A phenylalanine on a helix, with a short stretch of strand alongside and acidic residues on either side, marked the binding site on this putative nucleotide kinase from Thermotogae. The binder was a nanobody. Every structure and every effect on binding described here was predicted by computation, not measured.

Target sequence: MKFFITGERNVGKSYLVERIKPVVKYRGFETRFDNDLENLYMNFYEGDSLLIGTRERGRLRIVEEGFLFATKLLGSLDIPNDNLLIMDEIGFLEEDSPEFQQAVVSSLRRAKHCLCVLRKGNFSFIDHLKRSMGIGSIELTEANREDVFGRVVREIEKERANLPSPGGDEGI

Starting nanobody: QLQLVESGGGLVQAGGSMRLSCAASGSITNKLMGWHRQAPGKQRELVAAIANDVTLYDDSVKGRFTISRDNTKNTVYLQMNSLKVEDTAVYYCARLGVGLREALYWGQGTQVTVSS

A model of the two together, with the target as the first chain:
């Protein structure tokens, strides 16, 4: 089961991811700004959070030691076949880091199942990723998001016979 | 509250080796752990960090120092080889914060002195 999801900010991409988490075991990360949009963190689901960016004069700057460590963690992430790799969000940080691009590609190729949230925009790495994996993206909009959620949920339920059960309880 | 206790410091000749240990009072599994050092008259600096099997080193110690962990003993290690006089510092075990230069908890520190 592999899904690439894209769309504008605030159209419900994180809501979709939160709907999926209770039905599968998962590994991976999410990136989140703090409340004032000054600091960017990469939060590994079974690990710690890492400061990977800070805003200086309105521009996001990479925090190199945090981003390098996060890149290494992603590149070596253990992704059991009964786990879904979740990456929320792949976006513009990859344009300046061939090492992070390689870590993303490596993790996707090692993962049997994935759900990836892709930043909307003109990013050469995202285009490369879709081509190399042979996977198109599903675009969320306000007009289609309920239909897209329904479609993704149906596909996950259809594929669920091929995923190990989490034991009937939330294991997270 | 995680308590960290370092051991293994002391005096060593340049070119020698030393192993530091850091015993934690609780689980270090999946936690970002590391070592910092503070040389006389200098600011505390990151030496090495570890989470799971992933490590990061300051350039000044790459190839000479190795950080490792034993989760069953809640212990972090720093193996220091090919020691130089400039490695003389107080070494602190840390439960690191999100920035790697911050710590949620520090150990008391252990002195490492490298003589020429």
């Amino acid at each position: 089961m592999k899904f690439f999801i894209t769309g504008e900010r605030n159209v419900g991409k994180s809501y979709l991811v939160e709907r999926i988490k209770p039905v599968v075991k998962y590994r991976g990360f999410e990136t989140r700004f703090d409340n004032d949009l000054e600091n960017l963190y990469m939060n590994f689901y079974e690990g710690d959070s890492l400061l990977i960016g800070t805003r200086e004069r309105g521009r996001l700057r990479i925090v190199e030691e945090g981003f390098l460590f996060a890149t290494k963690l992603l590149g070596s992430l253990d992704i059991p076949n009964d786990n879904l790799l979740i990456m929320d969000e792949i976006g513009f940080l990859e344009e300046d880091s061939p090492e992070f691009q390689q870590a993303v590609v490596s993790s996707l190729r090692r993962a049997k199942h994935c759900l990836c949230v892709l930043r909307k925009g003109n990013f050469s790495f995202i285009d490369h990723l879709k081509r190399s994996m042979g996977i198109g993206s599903i675009e969320l909009t306000e007009a289609n998001r309920e239909d897209v959620f329904g479609r993704v949920v149906r596909e996950i339920e259809k594929e669920r016979a091929n995923l190990p059960s989490p034991g009937g309880d939330e294991g997270i | 509250q995680l308590q960290l206790v370092e051991s293994g410091g002391g005096l060593v000749q340049a070119g020698g080796s030393m192993r530091l240990s850091c015993a934690a009072s609780g689980s270090i599994t999946n936690k970002l752990m590391g070592w910092h050092r503070q040389a006389p008259g200098k600011q505390r600096e990151l030496v090495a960090a570890i989470a799971n099997d992933v490590t990061l080193y300051d350039d000044s110690v790459k190839g000479r120092f190795t950080i490792s962990r034993d989760n069953t003993k809640n212990t972090v290690y720093l193996q220091m080889n090919s020691l130089k006089v400039e490695d003389t510092a107080v070494y602190y075990c840390a439960r690191l914060g999100v920035g790697l230069r911050e710590a949620l908890y520090w150990g008391q520190g252990t002195q490492v002195t490298v003589s020429s």

Numbering runs sequentially along each chain and follows no antibody scheme. That phenylalanine, the target's Phe69, was covered by the nanobody's Leu32 from CDR1 and Ala51, Val54 and Leu56 from CDR2. In CDR3, Val98 lay along the target strand, while Arg95 and Arg101 formed salt bridges with target Asp48 and Glu65, respectively. Each variant was made from, and compared with, the incumbent, the best nanobody up to that point.

The variant p.Leu32Glu + p.Thr55Val was inferior to the starting design by the score. Leu32 had rested against target Asp48 and Phe69, whereas Thr55 in CDR2 only grazed the helix. The variant could not be placed reliably. A carboxylate beside Asp48 was a plausible liability, although the two mutations were not separated.

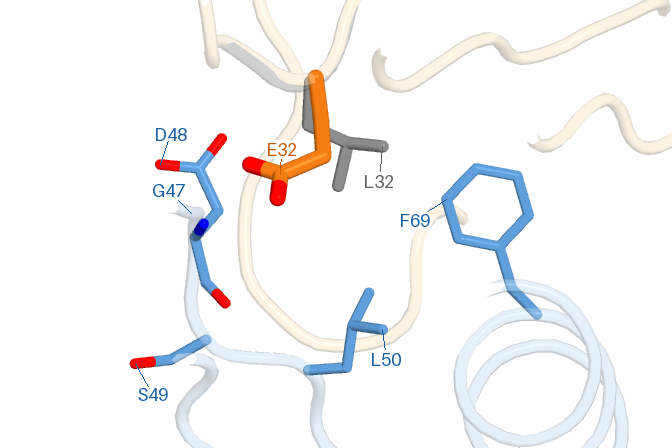
The p.Leu32Glu mutation is overlaid on the earlier pose, with the old side chain gray, the new one orange and target residues, including Asp48 and Phe69, blue. Only one of the repeated predictions is pictured each time, with dashes for its possible hydrogen bonds; some don't hold up in repeat predictions, and the text doesn't count them.

With p.Asn30Lys + p.Val54Met + p.Leu100Asn, the modelled interaction got weaker. Asn30 had hydrogen-bonded to the backbone of target Glu46, Val54 had nestled among target Phe69, Lys72 and Leu73, and Leu100 had leaned on target Glu65. All three loops changed and no dependable pose emerged, so the loss could not be assigned.

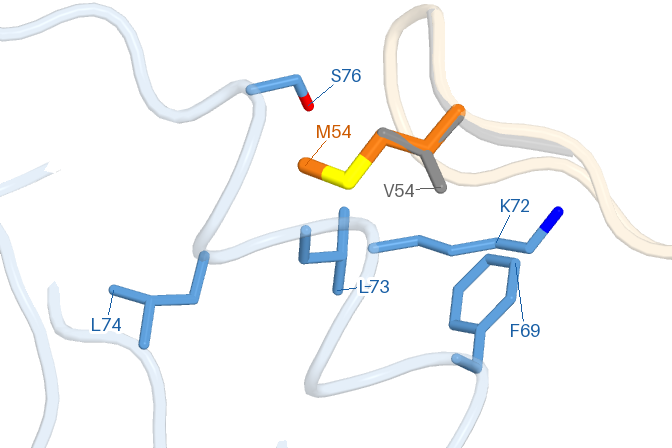
The p.Val54Met mutation is overlaid on the earlier pose near target Phe69, Lys72 and Leu73.

On its own, p.Val54Ile made the nanobody less likely to bind, by the model. Isoleucine keeps valine's branched, hydrophobic character and adds just one carbon. The new contacts were uncertain, but the result suggested little spare room against target Phe69, Lys72 and Leu73, which would also fit the preceding methionine variant.

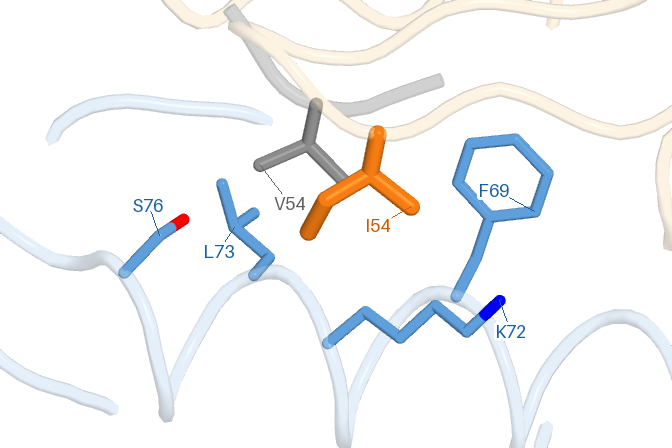
The p.Val54Ile mutation is shown with target Phe69, Lys72, Leu73 and Ser76.

The pair p.Leu56Ile + p.Gly99Lys was inferior by the score. Leu56 had lain across target Leu68 and Phe69, while Gly99 in CDR3 only brushed target Leu51 and Glu65. Moving the branch point at 56 might have spoiled the fit to the helix, or lysine might have disturbed CDR3. Without a trustworthy pose, both readings stayed open.

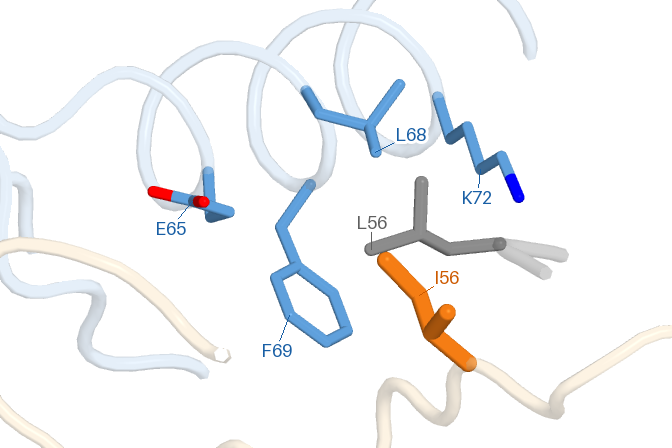
The p.Leu56Ile mutation is shown with target Glu65, Leu68, Phe69 and Lys72.

The modelled interaction weakened with p.Ala49Met. This CDR2 alanine had made only marginal contact with target Phe69, and the methionine variant found no clear binding position. The longer side chain may have crowded its neighbours, but the contacts did not explain the result.

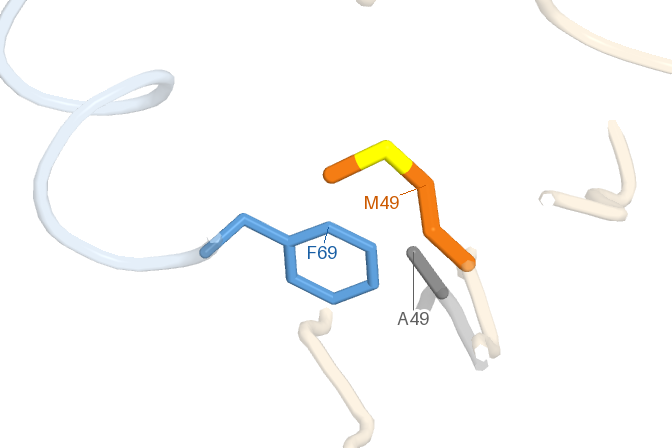
The p.Ala49Met mutation appears beside target Phe69.

The variant p.Leu32Ile was superior by the score and became the incumbent. Isoleucine kept the backbone hydrogen bond to target Asp48 and the packing against Asp48 and Phe69, and it also reached target Leu50. Meanwhile, the nanobody's Leu100 exchanged its contact with target Glu65 for one with Phe69. Since leucine and isoleucine are isomers, the gain probably came from shape, with the new branching better suited to the hydrophobic surface between strand and helix.

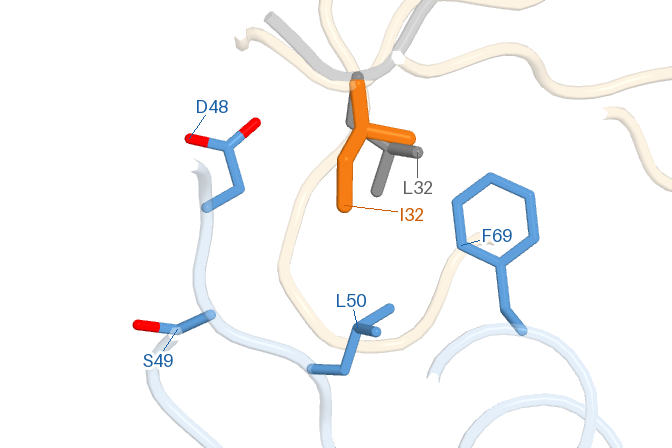
The p.Leu32Ile mutation is shown with target Asp48, Ser49, Leu50 and Phe69.

Adding p.Val98Pro strengthened the modelled interaction, and the mutation was carried forward. In the incumbent, valine had touched target Tyr41, Ser49 and Leu50 and shared a main-chain hydrogen bond with target Leu51. Proline preserved all of this and packed against Leu51 too, while the nanobody's Leu100 regained target Glu65. Proline can still accept a hydrogen bond through its carbonyl, and its ring may have held CDR3 in a shape that matched the strand.

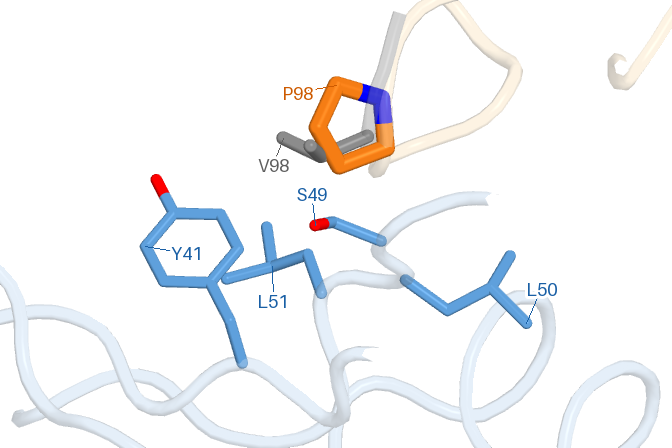
The p.Val98Pro mutation is shown with target Tyr41, Ser49, Leu50 and Leu51.

By the model, p.Ile50Thr + p.Arg95Met + p.Arg101Asn was far less likely to bind. The nanobody's Ile50 had scarcely met target Phe69, but the arginines had paired with target Asp48 and Glu65. No reliable complex was predicted. Removing both positive charges opposite an acidic surface was a likely cause, though no single mutation could be blamed.

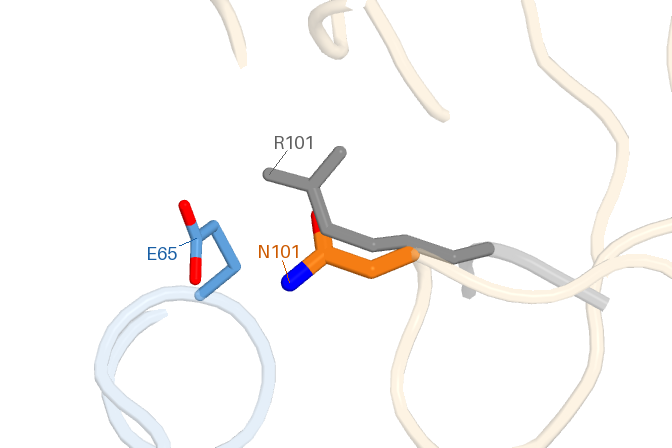
The p.Arg101Asn mutation appears beside target Glu65.

The mutation p.Pro98Leu proved inferior by the score. Leucine retained the main-chain hydrogen bond with target Leu51 and the contact with Tyr41, but gave up the packing along Ser49, Leu50 and Leu51. The strand apparently suited a compact residue, proline or to a lesser degree valine, better than a longer one.

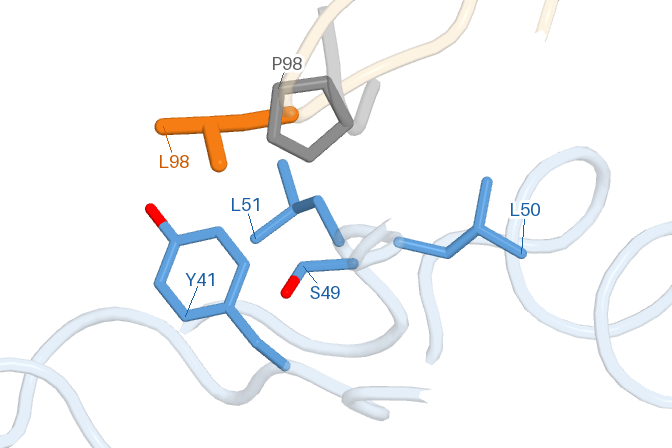
The p.Pro98Leu mutation is shown with target Tyr41, Ser49, Leu50 and Leu51.

With p.Ala51Tyr + p.Arg95Phe, the modelled interaction became far weaker. Ala51 had sat against target Phe69, and Arg95 had supplied a counter-charge to target Asp48. The variant's placement was unresolved. A rigid ring might not have fitted at 51, and phenylalanine at 95 could not form a salt bridge, so either or both could have contributed.

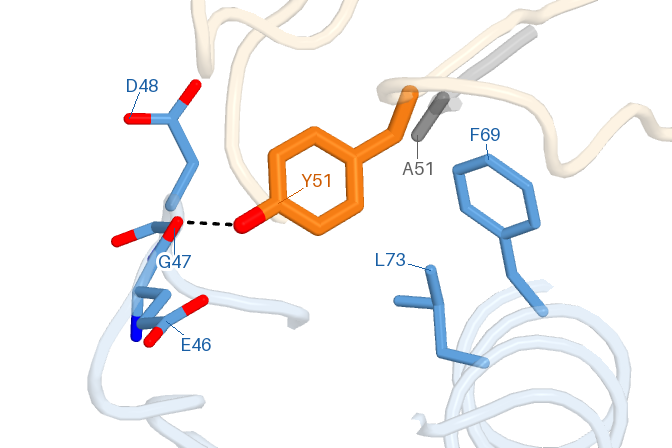
The p.Ala51Tyr mutation is shown near target Glu46, Asp48, Phe69 and Leu73.

The variant p.Leu56His was about level by the score, and the incumbent stayed. Histidine held the contact with target Phe69 but lost leucine's contact with Leu68. Its ring may have offered the phenylalanine a comparable surface, which implied that reaching Leu68 was not essential.

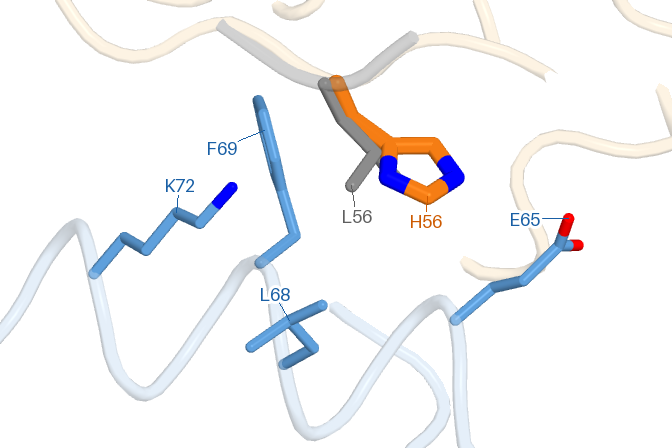
The p.Leu56His mutation is shown with target Glu65, Leu68, Phe69 and Lys72.

Combining p.Ala51Trp + p.Thr55Glu left the nanobody far less likely to bind, by the model. In the incumbent, Ala51 touched target Phe69 and the backbone of Thr55 hydrogen-bonded to target Lys72. The variant had no convincing pose. As with tyrosine, a broad ring at 51 could have crowded Phe69, but again a second mutation clouded the inference.

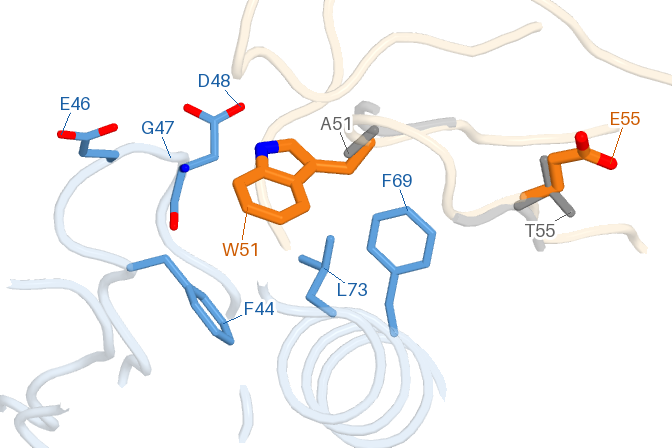
The p.Ala51Trp + p.Thr55Glu mutations are overlaid on the earlier pose near target Phe44, Asp48, Phe69 and Leu73.

The variant p.Asn30Ser + p.Leu56Trp + p.Arg101Asp was far inferior by the score. It shortened the side chain that had hydrogen-bonded to target Glu46, enlarged the one on target Leu68 and Phe69, and reversed the charge facing target Glu65. Repulsion and crowding were both credible, but there was no settled pose in which to check them.

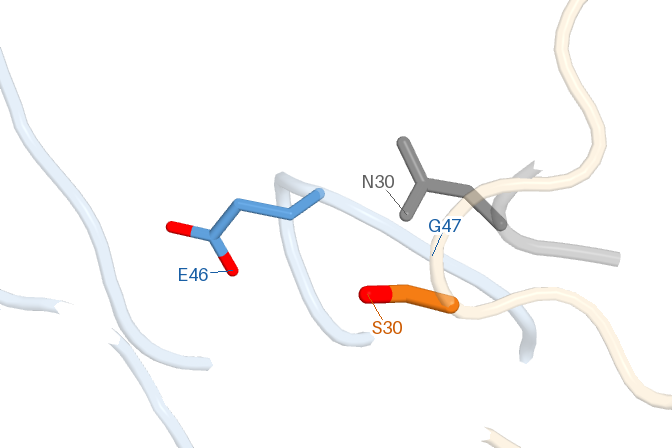
The p.Asn30Ser mutation appears beside target Glu46 and Gly47.

The single mutation p.Thr55Leu weakened the modelled interaction. The backbone hydrogen bond to target Lys72 disappeared, and leucine only skimmed Lys72 and Phe69. Because the lost bond came from the main chain, threonine probably acted indirectly, by supporting the local shape of CDR2.

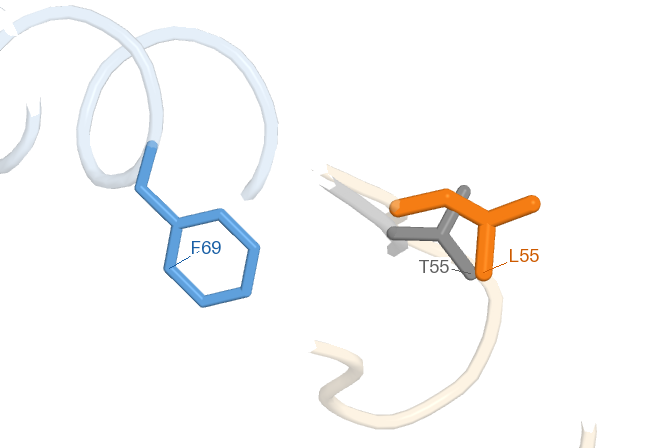
The p.Thr55Leu mutation is shown with target Phe69.

Binding was far less likely, by the model, for p.Ile32Asn + p.Leu56Ile. Asn32 kept its contacts with target Asp48 and added a hydrogen bond to the backbone of target Ser49, but no longer covered Leu50 or Phe69. Ile56 kept target Phe69 and lost Leu68, and the nanobody's Leu100 came away from target Glu65. The new polar bond seemingly could not repay the combined loss of packing.

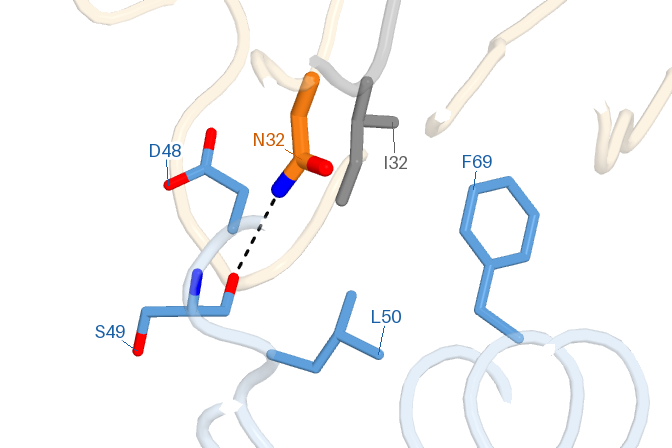
The p.Ile32Asn mutation is shown with target Asp48, Ser49, Leu50 and Phe69.

The variant p.Thr29Ile + p.Gly99Val + p.Arg101Ser was superior by the score, and all three mutations entered the incumbent. Val99 rested on target Leu51, which glycine had hardly reached. Ser101 gave up the salt bridge to target Glu65, and position 29 in CDR1 made no lasting target contact before or after. The added hydrophobic packing was the most visible explanation, though it was not isolated. In this combination, at least, the salt bridge was dispensable.

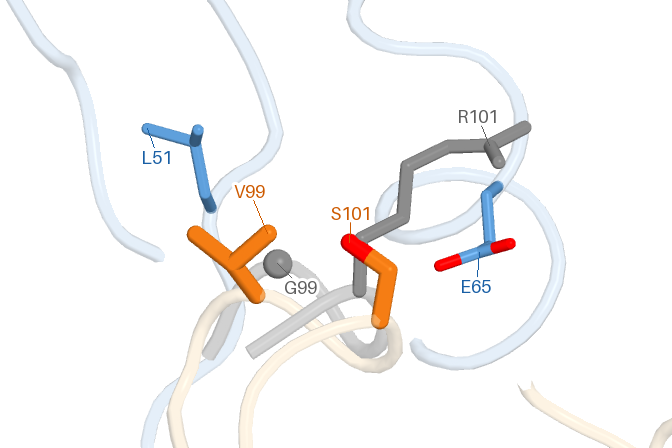
The p.Gly99Val + p.Arg101Ser mutations are shown with target Leu51 and Glu65.

With p.Ala51Lys + p.Ser101Arg, the modelled interaction got stronger, and both mutations were kept. Lys51 maintained the contact with target Phe69 and extended to Asp48, packing against it and forming a salt bridge. A slender, flexible chain with a charged tip may have fitted where aromatic rings did not. Arg101 restored the salt bridge to target Glu65, which the nanobody's framework Leu46 now also touched. In exchange, Asn30 lost its contacts with target Glu46, and Ile32 its backbone hydrogen bond to target Asp48. The two salt bridges plausibly outweighed these losses, but their separate contributions were unknown.

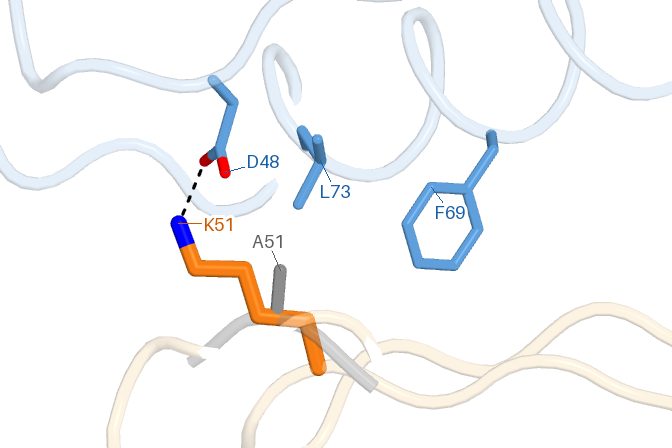
The p.Ala51Lys mutation is shown with target Asp48, Phe69 and Leu73.

The combination p.Ile50Leu + p.Thr55Glu + p.Gly97Ser was inferior by the score. Position 50 remained at the fringe of target Phe69, Glu55 lost the backbone hydrogen bond to target Lys72, and Ser97 lacked glycine's faint contact with target Ser49. The loss at 55 echoed the leucine variant, making it a reasonable but unproven cause.

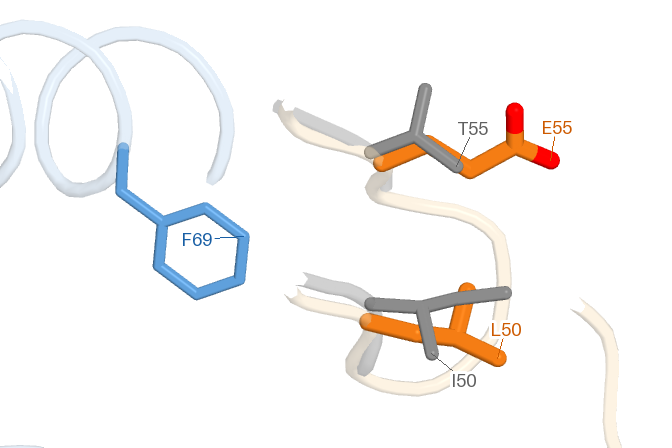
The p.Ile50Leu + p.Thr55Glu mutations are shown with target Phe69.

The best design overall was therefore p.Thr29Ile + p.Leu32Ile + p.Ala51Lys + p.Val98Pro + p.Gly99Val, with arginine back at 101. It was far superior to the starting nanobody by the score, and its interface was predicted with confidence.

Final nanobody: QLQLVESGGGLVQAGGSMRLSCAASGSIINKIMGWHRQAPGKQRELVAAIKNDVTLYDDSVKGRFTISRDNTKNTVYLQMNSLKVEDTAVYYCARLGPVLREALYWGQGTQVTVSS

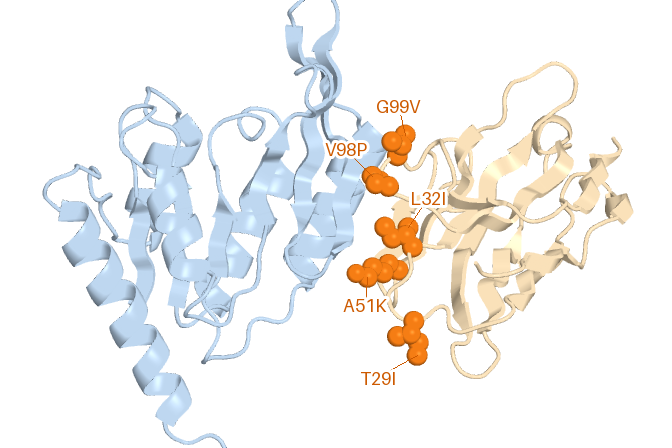
The whole final complex is shown with the target pale blue, the nanobody pale orange and the side chains that differ from the start as orange spheres.

For this target, the predictions favored a closely fitted hydrophobic collar around Phe69. On the nanobody, that meant isoleucine at 32, reaching target Leu50 as well, valine at 54, and leucine at 56, where histidine was tolerated, with Leu100 completing the cover. Threonine was preferred at 55, whose backbone bonded to target Lys72. Along the target strand, the model favored proline at 98, with its main-chain hydrogen bond to Leu51, and the best design placed a small hydrophobic valine at 99. Flexible, positively charged side chains at 51 and 101 met the target's Asp48 and Glu65.

The predictions disfavored extra bulk at nanobody positions 49 and 54, and leucine at 55 or 98. On the weaker evidence of combined mutations, they also argued against polar or acidic residues at 32, aromatic rings at 51, glutamate at 55, isoleucine or tryptophan at 56, an acid at 101, and the removal of Arg95, although its salt bridge was not among the final design's contacts.